# A nanobody against dynactin subunit 6

The binder covered a helix and neighboring glutamate-rich loops on the target, dynactin subunit 6 from Symbiodiniaceae. All structures were computed models of the complex, and all binding outcomes were predictions drawn from them, not measurements.

Target sequence: MLLKVGSTPSLCDIHKDAVVCQEAKVQGAHSIKVGEGTVIHPACILHAKAGPIVIGRFNVLEEQVEVVNSSDQPLVIGDHNVLEVGARVLGGGGPRLGDANLLEIRATLDEGCSVGSGCTLGACTSLKEGEALGDEMVVIGPGVRHGEPGAKDAHVQAVLKYIEVLKETLPRCHHLRKSNAKS

Starting nanobody: QVQLVESVGGLVQPGDSLRLSCAASGPLFRFYIIAWFRQVPGKEREFVSHILRGSLIKYADSVEGRFTISRDSAKRTVYLQMNTLAPEDTAAYYCAAKFVSPSMSVDPEDYDSWGQGTLVTVSS

Predicted starting complex, target first:
Amino acid sequence: MLLKVGSTPSLCDIHKDAVVCQEAKVQGAHSIKVGEGTVIHPACILHAKAGPIVIGRFNVLEEQVEVVNSSDQPLVIGDHNVLEVGARVLGGGGPRLGDANLLEIRATLDEGCSVGSGCTLGACTSLKEGEALGDEMVVIGPGVRHGEPGAKDAHVQAVLKYIEVLKETLPRCHHLRKSNAKS
Amino acid sequence: QVQLVESVGGLVQPGDSLRLSCAASGPLFRFYIIAWFRQVPGKEREFVSHILRGSLIKYADSVEGRFTISRDSAKRTVYLQMNTLAPEDTAAYYCAAKFVSPSMSVDPEDYDSWGQGTLVTVSS
Repeated sequence: MLLKVGSTPSLCDIHKDAVVCQEAKVQGAHSIKVGEGTVIHPACILHAKAGPIVIGRFNVLEEQVEVVNSSDQPLVIGDHNVLEVGARVLGGGGPRLGDANLLEIRATLDEGCSVGSGCTLGACTSLKEGEALGDEMVVIGPGVRHGEPGAKDAHVQAVLKYIEVLKETLPRCHHLRKSNAKS
Repeated sequence: QVQLVESVGGLVQPGDSLRLSCAASGPLFRFYIIAWFRQVPGKEREFVSHILRGSLIKYADSVEGRFTISRDSAKRTVYLQMNTLAPEDTAAYYCAAKFVSPSMSVDPEDYDSWGQGTLVTVSS
């Protein structure tokens, strides 16, 4: 079974060591870059609608995650982030997620919002309109906000171990093709 | 450190069902393997089931087909649905957690965090 995207636009630059499942959708007229070691599960949507998308290294995008750039500036997601099932990064470009963040199930980063590094957005959580969240913060719904010192390093270790599990699981259930991930 | 709190167990009759829950808190709990173990007094803790995220699941042979483990990440809760209970299922049930690793252990000594346990009694 092939894990590569079934249709890859010519503007897509997927690193040879990235794992992009065949059922993920890569859309739009602008470039999409996916860095080393990043894993993108089935049913994810990467939509470079009005501008490019740049996703760094060793990220995990779980099923149904949606990344949509509706602006002409590059939408940037850094390294070691985990976006859980159905999480969304929508709206405009710019640095939207730094490093080692966790967006839990259906967490949404709306237009105008950004997140530094080492943060957690809880399940179904959104930020305030236009908010630039700093580093190592936990936000869960409207009522929970607090710092979590050391979270960045812990998140990096966690995501790398999770990717190890996925590498053992994915090759057994899905087969990756480099040519399907690049174009 | 992950902290785990089990729901209250209960006294039920053979053939009944009971659902246990394990509420998890603490940093990075979602990257932990969450397991249920059970213990009859005087015996070692016995593996029942474990789950990583929502899909990497294992059951002990003695409960497969009757028990179901599941996870609600929005509520930070793992459930153990126990159907067709028999007197042999009487035990203290414990929720346990260990940080993610490629080896998904069934050995209680590999688990770092434990709940306080909850008693399930199936009348004979």

Numbering ran sequentially along each chain, with no antibody scheme. Initially, binder R30 and R53 faced the target's acidic loops, while F31, L52, F99, V100 and P102 lay against its helix. Each variant was built on the baseline, the best design up to that point.

## 1. Positions 30, 31 and 56

With R to H at position 30, F to G at 31 and L to I at 56, the complex was predicted to bind far less tightly than the baseline. No reliable pose emerged. Binder R30 had formed a salt bridge with target E104, F31 had rested against target V82, A158 and Y162, and L56 had grazed the helix. Losing charge and aromatic surface together was a plausible cause.

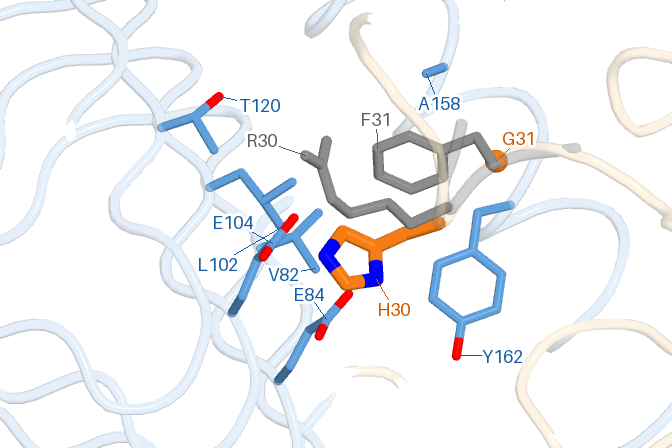
R to H at 30 and F to G at 31, overlaid on the baseline pose near target V82, E104 and Y162, with old side chains gray, new ones orange and target residues blue. Throughout, dashed lines are the polar contacts of just the one model drawn; the discussion ignores those that don't recur across predictions.

## 2. Position 53

Versus the baseline, the variant with R to Y at position 53 was predicted to be the weaker binder. Its placement was uncertain. The arginine had paired with target E62 and E84 and lain against Y162. Tyrosine carries no positive charge, which suggested that this acidic patch favored a cation.

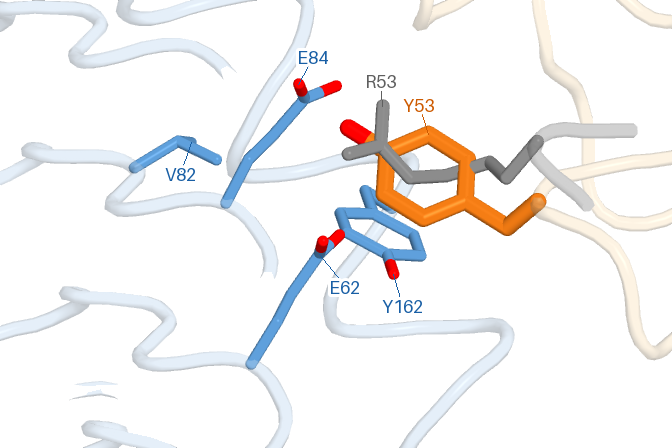
R to Y at 53, with target E62, E84 and Y162.

## 3. Positions 28, 31 and 52

Combining L to Q at position 28, F to P at 31 and L to R at 52 greatly impaired predicted binding. The model could not place this variant confidently. Binder L28 had brushed target A154 and H155, and L52 had contacted V165. These nonpolar contacts and those of the F31 ring may all have suffered.

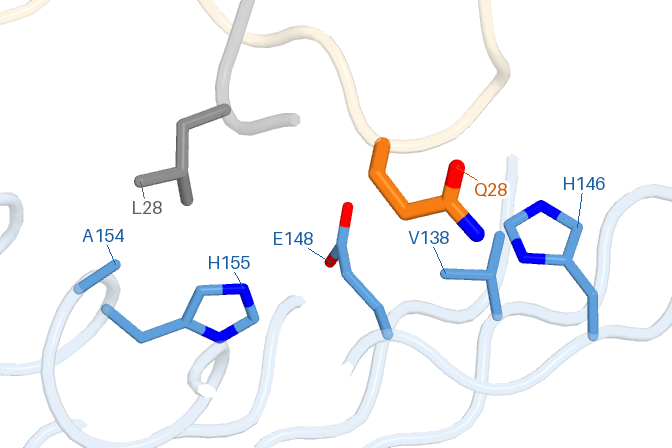
L to Q at 28, overlaid on the baseline pose near target A154 and H155.

## 4. Position 30

For R to K at position 30, the prediction was greatly enhanced binding. Arginine had lain against target L102 and paired with E104, whereas lysine formed salt bridges with both E84 and E104. Binder F31 also gained contact with target L102. The slimmer cation apparently fitted better between the glutamates, and this variant became the baseline.

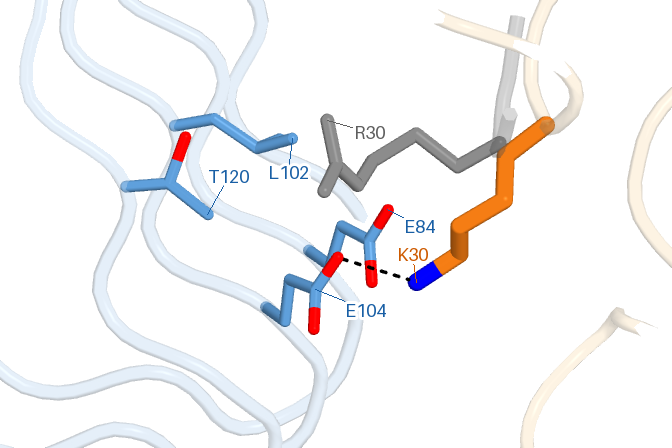
R to K at 30, with target E84, L102 and E104.

## 5. Positions 27, 54 and 101

The predicted affinity conferred by P to K at position 27, G to P at 54 and S to N at 101 exceeded the baseline's. Unlike the proline, K27 reached target E148 and formed a salt bridge. Position 54 still made no lasting contact, and 101 still skimmed target V165.

Binder K30 exchanged target E104 for E62 and hydrogen-bonded to Y162, while binder L28 and F31 loosened from target A154 and L102, respectively. The new charge pair may have helped, but was not tested alone. All three mutations were carried forward.

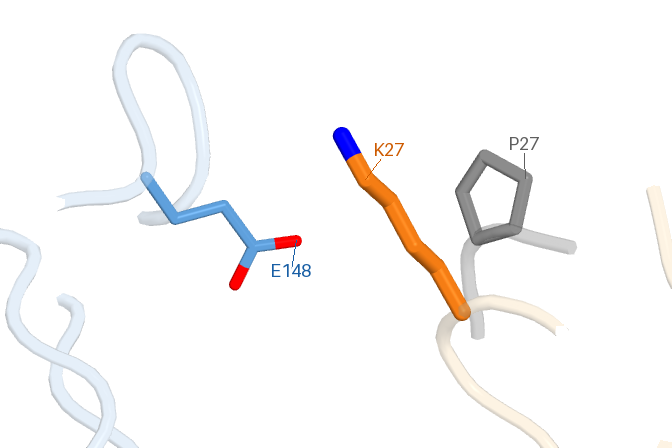
P to K at 27, with target E148.

## 6. Positions 28, 52 and 56

With L to Y at position 28, L to M at 52 and L to Y at 56, the modeled complex bound far less tightly. Binder Y28 pressed on target A154 and H155, position 52 shifted from target Y162 to V165, and 56 stayed against T169. Binder K30 lost its salt bridge with target E84, and K27 and P102 lost some packing, so the added bulk may have displaced useful contacts.

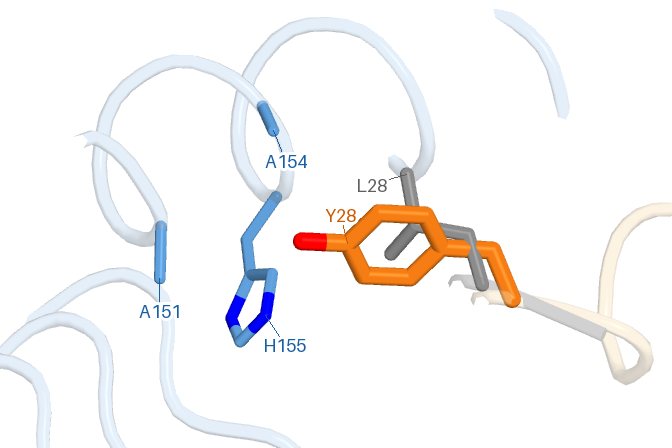
L to Y at 28, with target A151, A154 and H155.

## 7. Positions 53, 56 and 102

Against the baseline, the variant with R to W at position 53, L to D at 56 and P to T at 102 was predicted to be a much weaker binder. It had no dependable pose. Binder R53 had by then paired with target E62 and E63, which tryptophan could not do. The other mutations put polar groups where the binder had met target T169, E164 and V165.

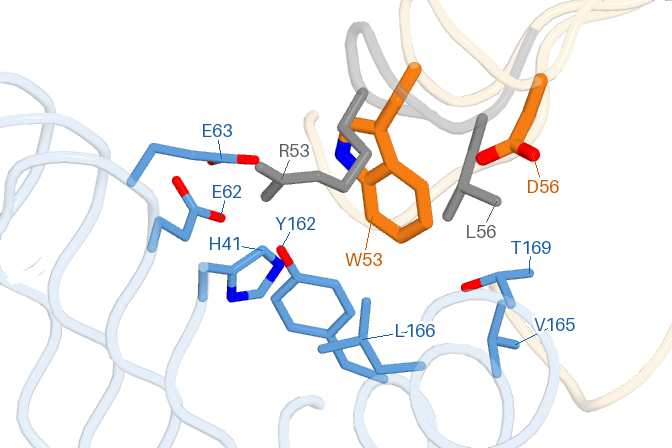
R to W at 53 and L to D at 56, with target E62, E63, Y162 and T169.

## 8. Position 28

Changing L to F at position 28 severely impaired predicted binding. Leucine had only brushed target A154 and H155, whereas phenylalanine sat firmly against them. The contacts did not explain the loss, although the tyrosine variant was also consistent with a ring fitting poorly here.

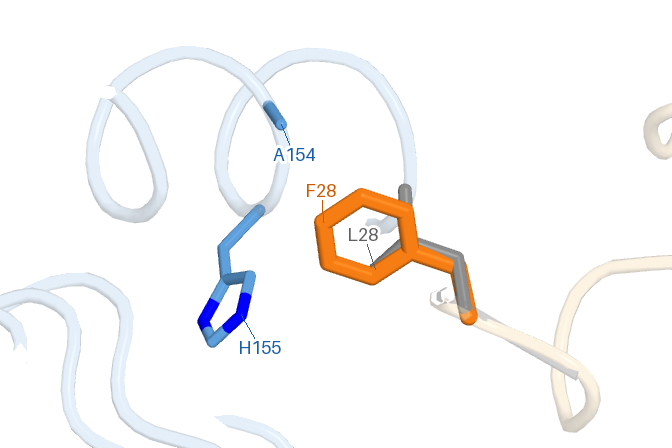
L to F at 28, with target A154 and H155.

## 9. Positions 31, 52 and 104

For F to R at position 31, L to R at 52 and M to I at 104, the prediction was sharply reduced binding. No trustworthy pose was obtained. Binder F31 and L52 had both contacted target Y162, while M104 had grazed V165. Charges probably suited this largely nonpolar surface poorly, despite the glutamates nearby.

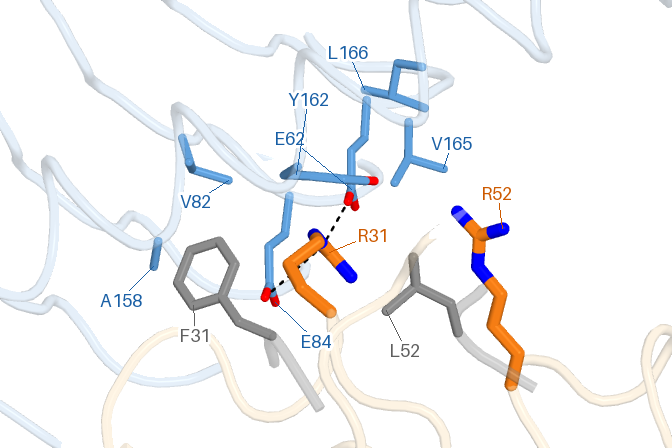
F to R at 31 and L to R at 52, with target V82, A158, Y162 and V165.

## 10. Positions 98, 102 and 103

The computed affinity with K to M at position 98, P to L at 102 and S to D at 103 surpassed the baseline's. Positions 98 and 103 had no persistent target contact before or after. Proline had met target E164 and V165, whereas leucine reached V165 and E168. Its longer nonpolar side chain may have covered the helix better, though indirect effects of the other mutations remained possible. All three entered the baseline.

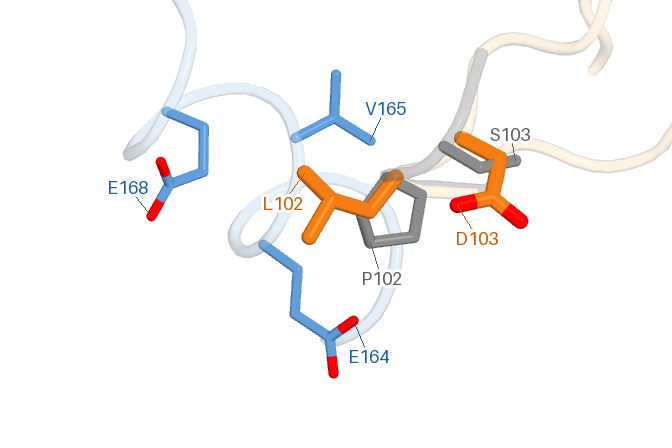
P to L at 102 and S to D at 103, with target E164, V165 and E168.

## 11. Positions 28, 53 and 102

With L to D at position 28, R to K at 53 and L to P at 102, the complex was predicted to bind far less tightly. Position 28 still only skimmed the helix, and proline returned to target E164 and V165. Binder K53 kept arginine's links to target H41 and E63 but lost the hydrogen bond to Y162. No mutation could be blamed individually.

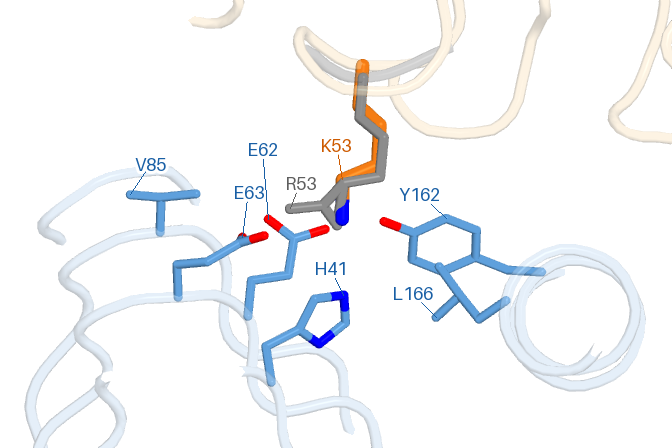
R to K at 53, with target H41, E63 and Y162.

## 12. Positions 27, 28 and 53

Relative to the baseline, the variant with K to E at position 27, L to Y at 28 and R to K at 53 was predicted to be much the weaker binder. Binder E27 replaced the salt bridge to target E148 with a likely repulsion. Y28 hydrogen-bonded to that glutamate and pressed on the helix, while K53 again lacked the hydrogen bond to target Y162.

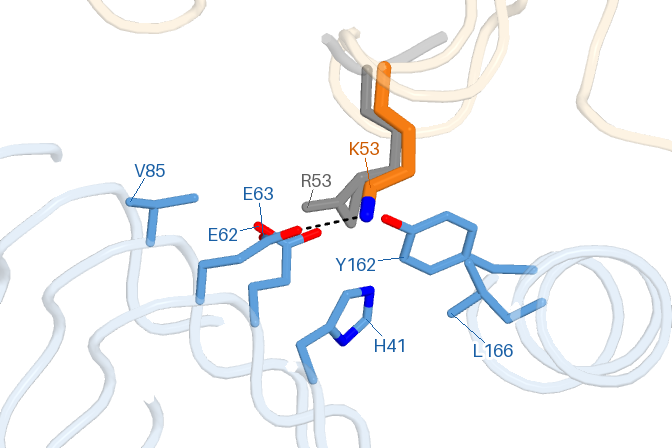
R to K at 53, with target H41, E62, E63 and Y162.

## 13. Positions 53, 99 and 102

Introducing R to D at position 53, F to E at 99 and L to N at 102 strongly impaired predicted binding. Binder D53 retained a hydrogen bond to target Y162 but lost H41 and E63. E99 traded packing on target A158 and K161 for a salt bridge with K161, and N102 traded leucine's packing for a hydrogen bond to the target V165 backbone. These polar gains apparently could not offset the losses.

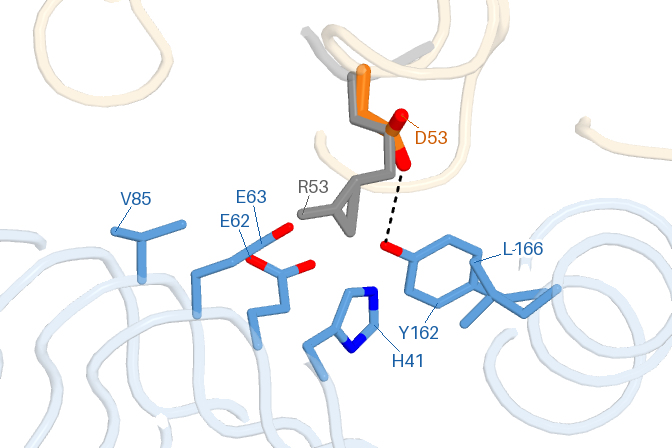
R to D at 53, with target H41, E62, E63 and Y162.

## 14. Positions 56, 100 and 104

For L to R at position 56, V to P at 100 and M to L at 104, the prediction was greatly reduced binding. The pose was unresolved. Binder V100 had nestled among target K161, Y162 and V165, with L56 against T169 and M104 at the margin. Proline may have distorted CDR3, though its effect was not isolated.

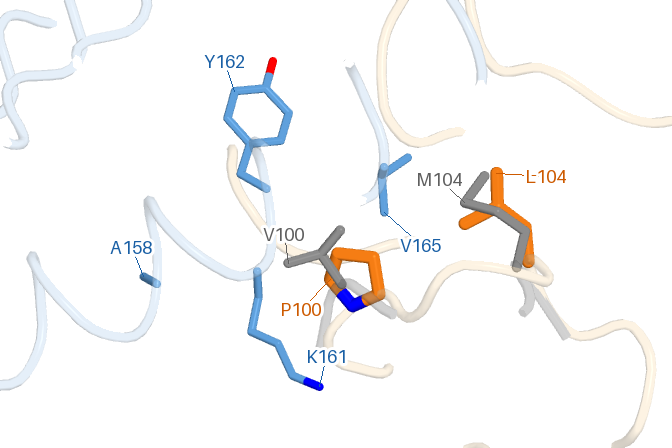
V to P at 100 and M to L at 104, overlaid on the baseline pose near target K161, Y162 and V165.

## 15. Position 31

The predicted affinity conferred by F to V at position 31 trailed the baseline's by a wide margin. The model gave no credible placement. Valine was nonpolar but probably too short to span target V82, A158 and Y162 as the ring had. The variants with glycine, proline or arginine here also fitted a need for a large hydrophobic side chain.

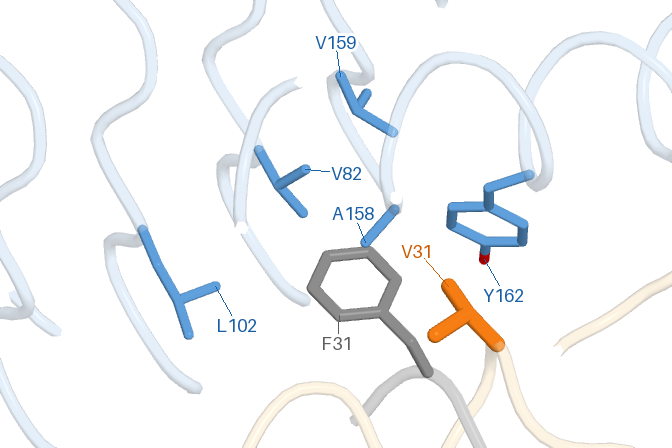
F to V at 31, with target V82, A158 and Y162.

## 16. Positions 99, 100 and 104

With F to V at position 99, V to A at 100 and M to A at 104, the modeled complex bound far less tightly. Binder V99 kept target K161 but lost A158, A100 only grazed valine's former partners, and A104 lost touch with the target. Binder F31 gained target H155 and V159, which apparently did not compensate for the thinner CDR3 packing.

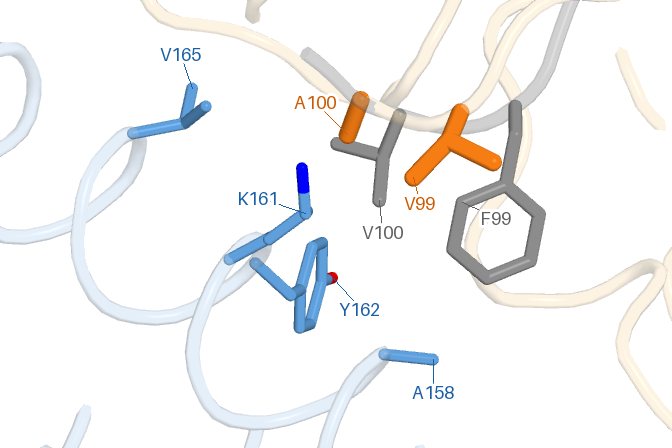
F to V at 99 and V to A at 100, with target A158, K161, Y162 and V165.

## 17. Positions 27, 30 and 53

Versus the baseline, the variant with K to P at position 27, K to R at 30 and R to G at 53 was predicted to be the weaker binder. Salt bridges to target E148 and E63 disappeared. Binder R30 paired with target E62 and E84 but lacked lysine's hydrogen bond to Y162. New packing by binder F31, L52 and P54 may have softened the loss.

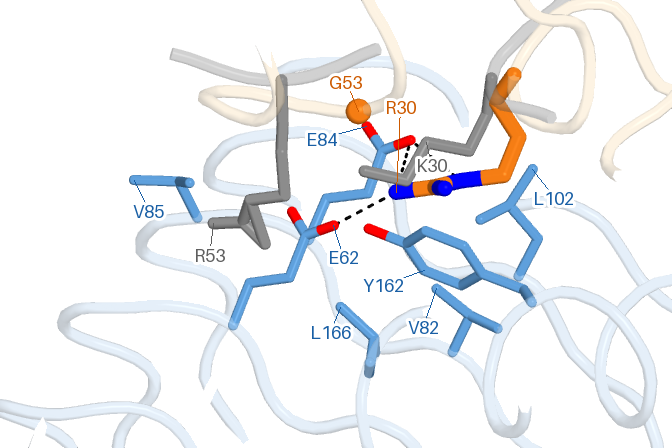
K to R at 30 and R to G at 53, with target E62, E84 and Y162.

## 18. Positions 52, 56 and 101

Combining L to F at position 52, L to W at 56 and N to Q at 101 impaired predicted binding. Position 52 stayed against target Y162, W56 spread from T169 onto V165 and L166, and 101 remained peripheral. Binder L28 gained target A158, but K30 lost its hydrogen bond to target Y162 and V100 its packing on K161. The larger rings may have shifted the interface.

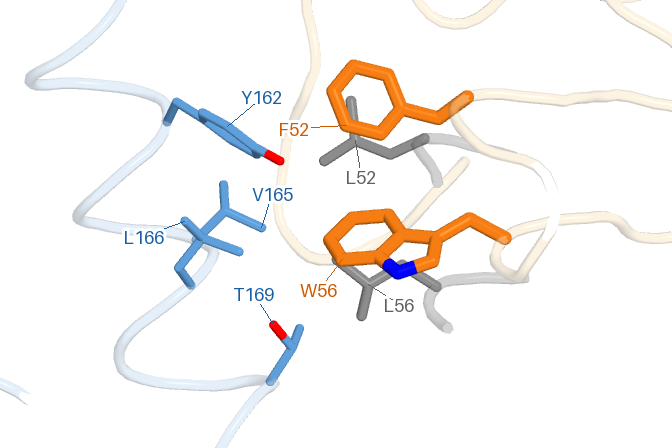
L to F at 52 and L to W at 56, with target Y162, V165, L166 and T169.

## Final design and target preferences

Variant 10, which included the mutations from variants 4 and 5, was the best overall. Its interface was modeled with confidence, and it was predicted to bind far more tightly than the starting nanobody.

Final nanobody: QVQLVESVGGLVQPGDSLRLSCAASGKLFKFYIIAWFRQVPGKEREFVSHILRPSLIKYADSVEGRFTISRDSAKRTVYLQMNTLAPEDTAAYYCAAMFVNLDMSVDPEDYDSWGQGTLVTVSS

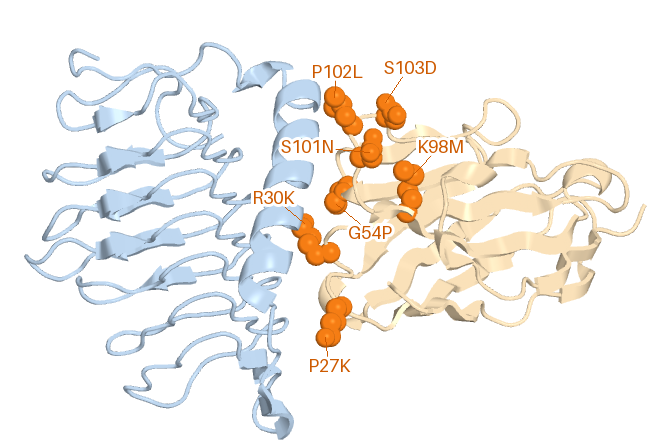
The final complex, with the target pale blue, the binder pale orange and side chains that differ from the start as orange spheres.

The predictions favored positive binder residues along the target's acidic loops: K27 at E148, K30 at E62 and E84, and R53 at E63 and H41. The latter two also hydrogen-bonded to target Y162, and framework R76 paired with target E104. Lysine was preferred at 30, whereas no variant replacing arginine at 53 improved on the baseline.

Along the helix, the predictions favored nonpolar side chains of matched size. Binder F31 spanned target V82, A158 and Y162, while F99, V100 and L102 followed the helix from A158 to E168, and L52 and L56 met Y162 and T169. Single mutations supported the choices at 28, 30, 31 and 53, and the rest relied on combinations.

The predictions argued against shrinking binder positions 31, 99 or 100, placing acids at 27 or 53, adding charges to the nonpolar contacts, and putting rings at 28, 52 or 56, even where a ring touched more of the target.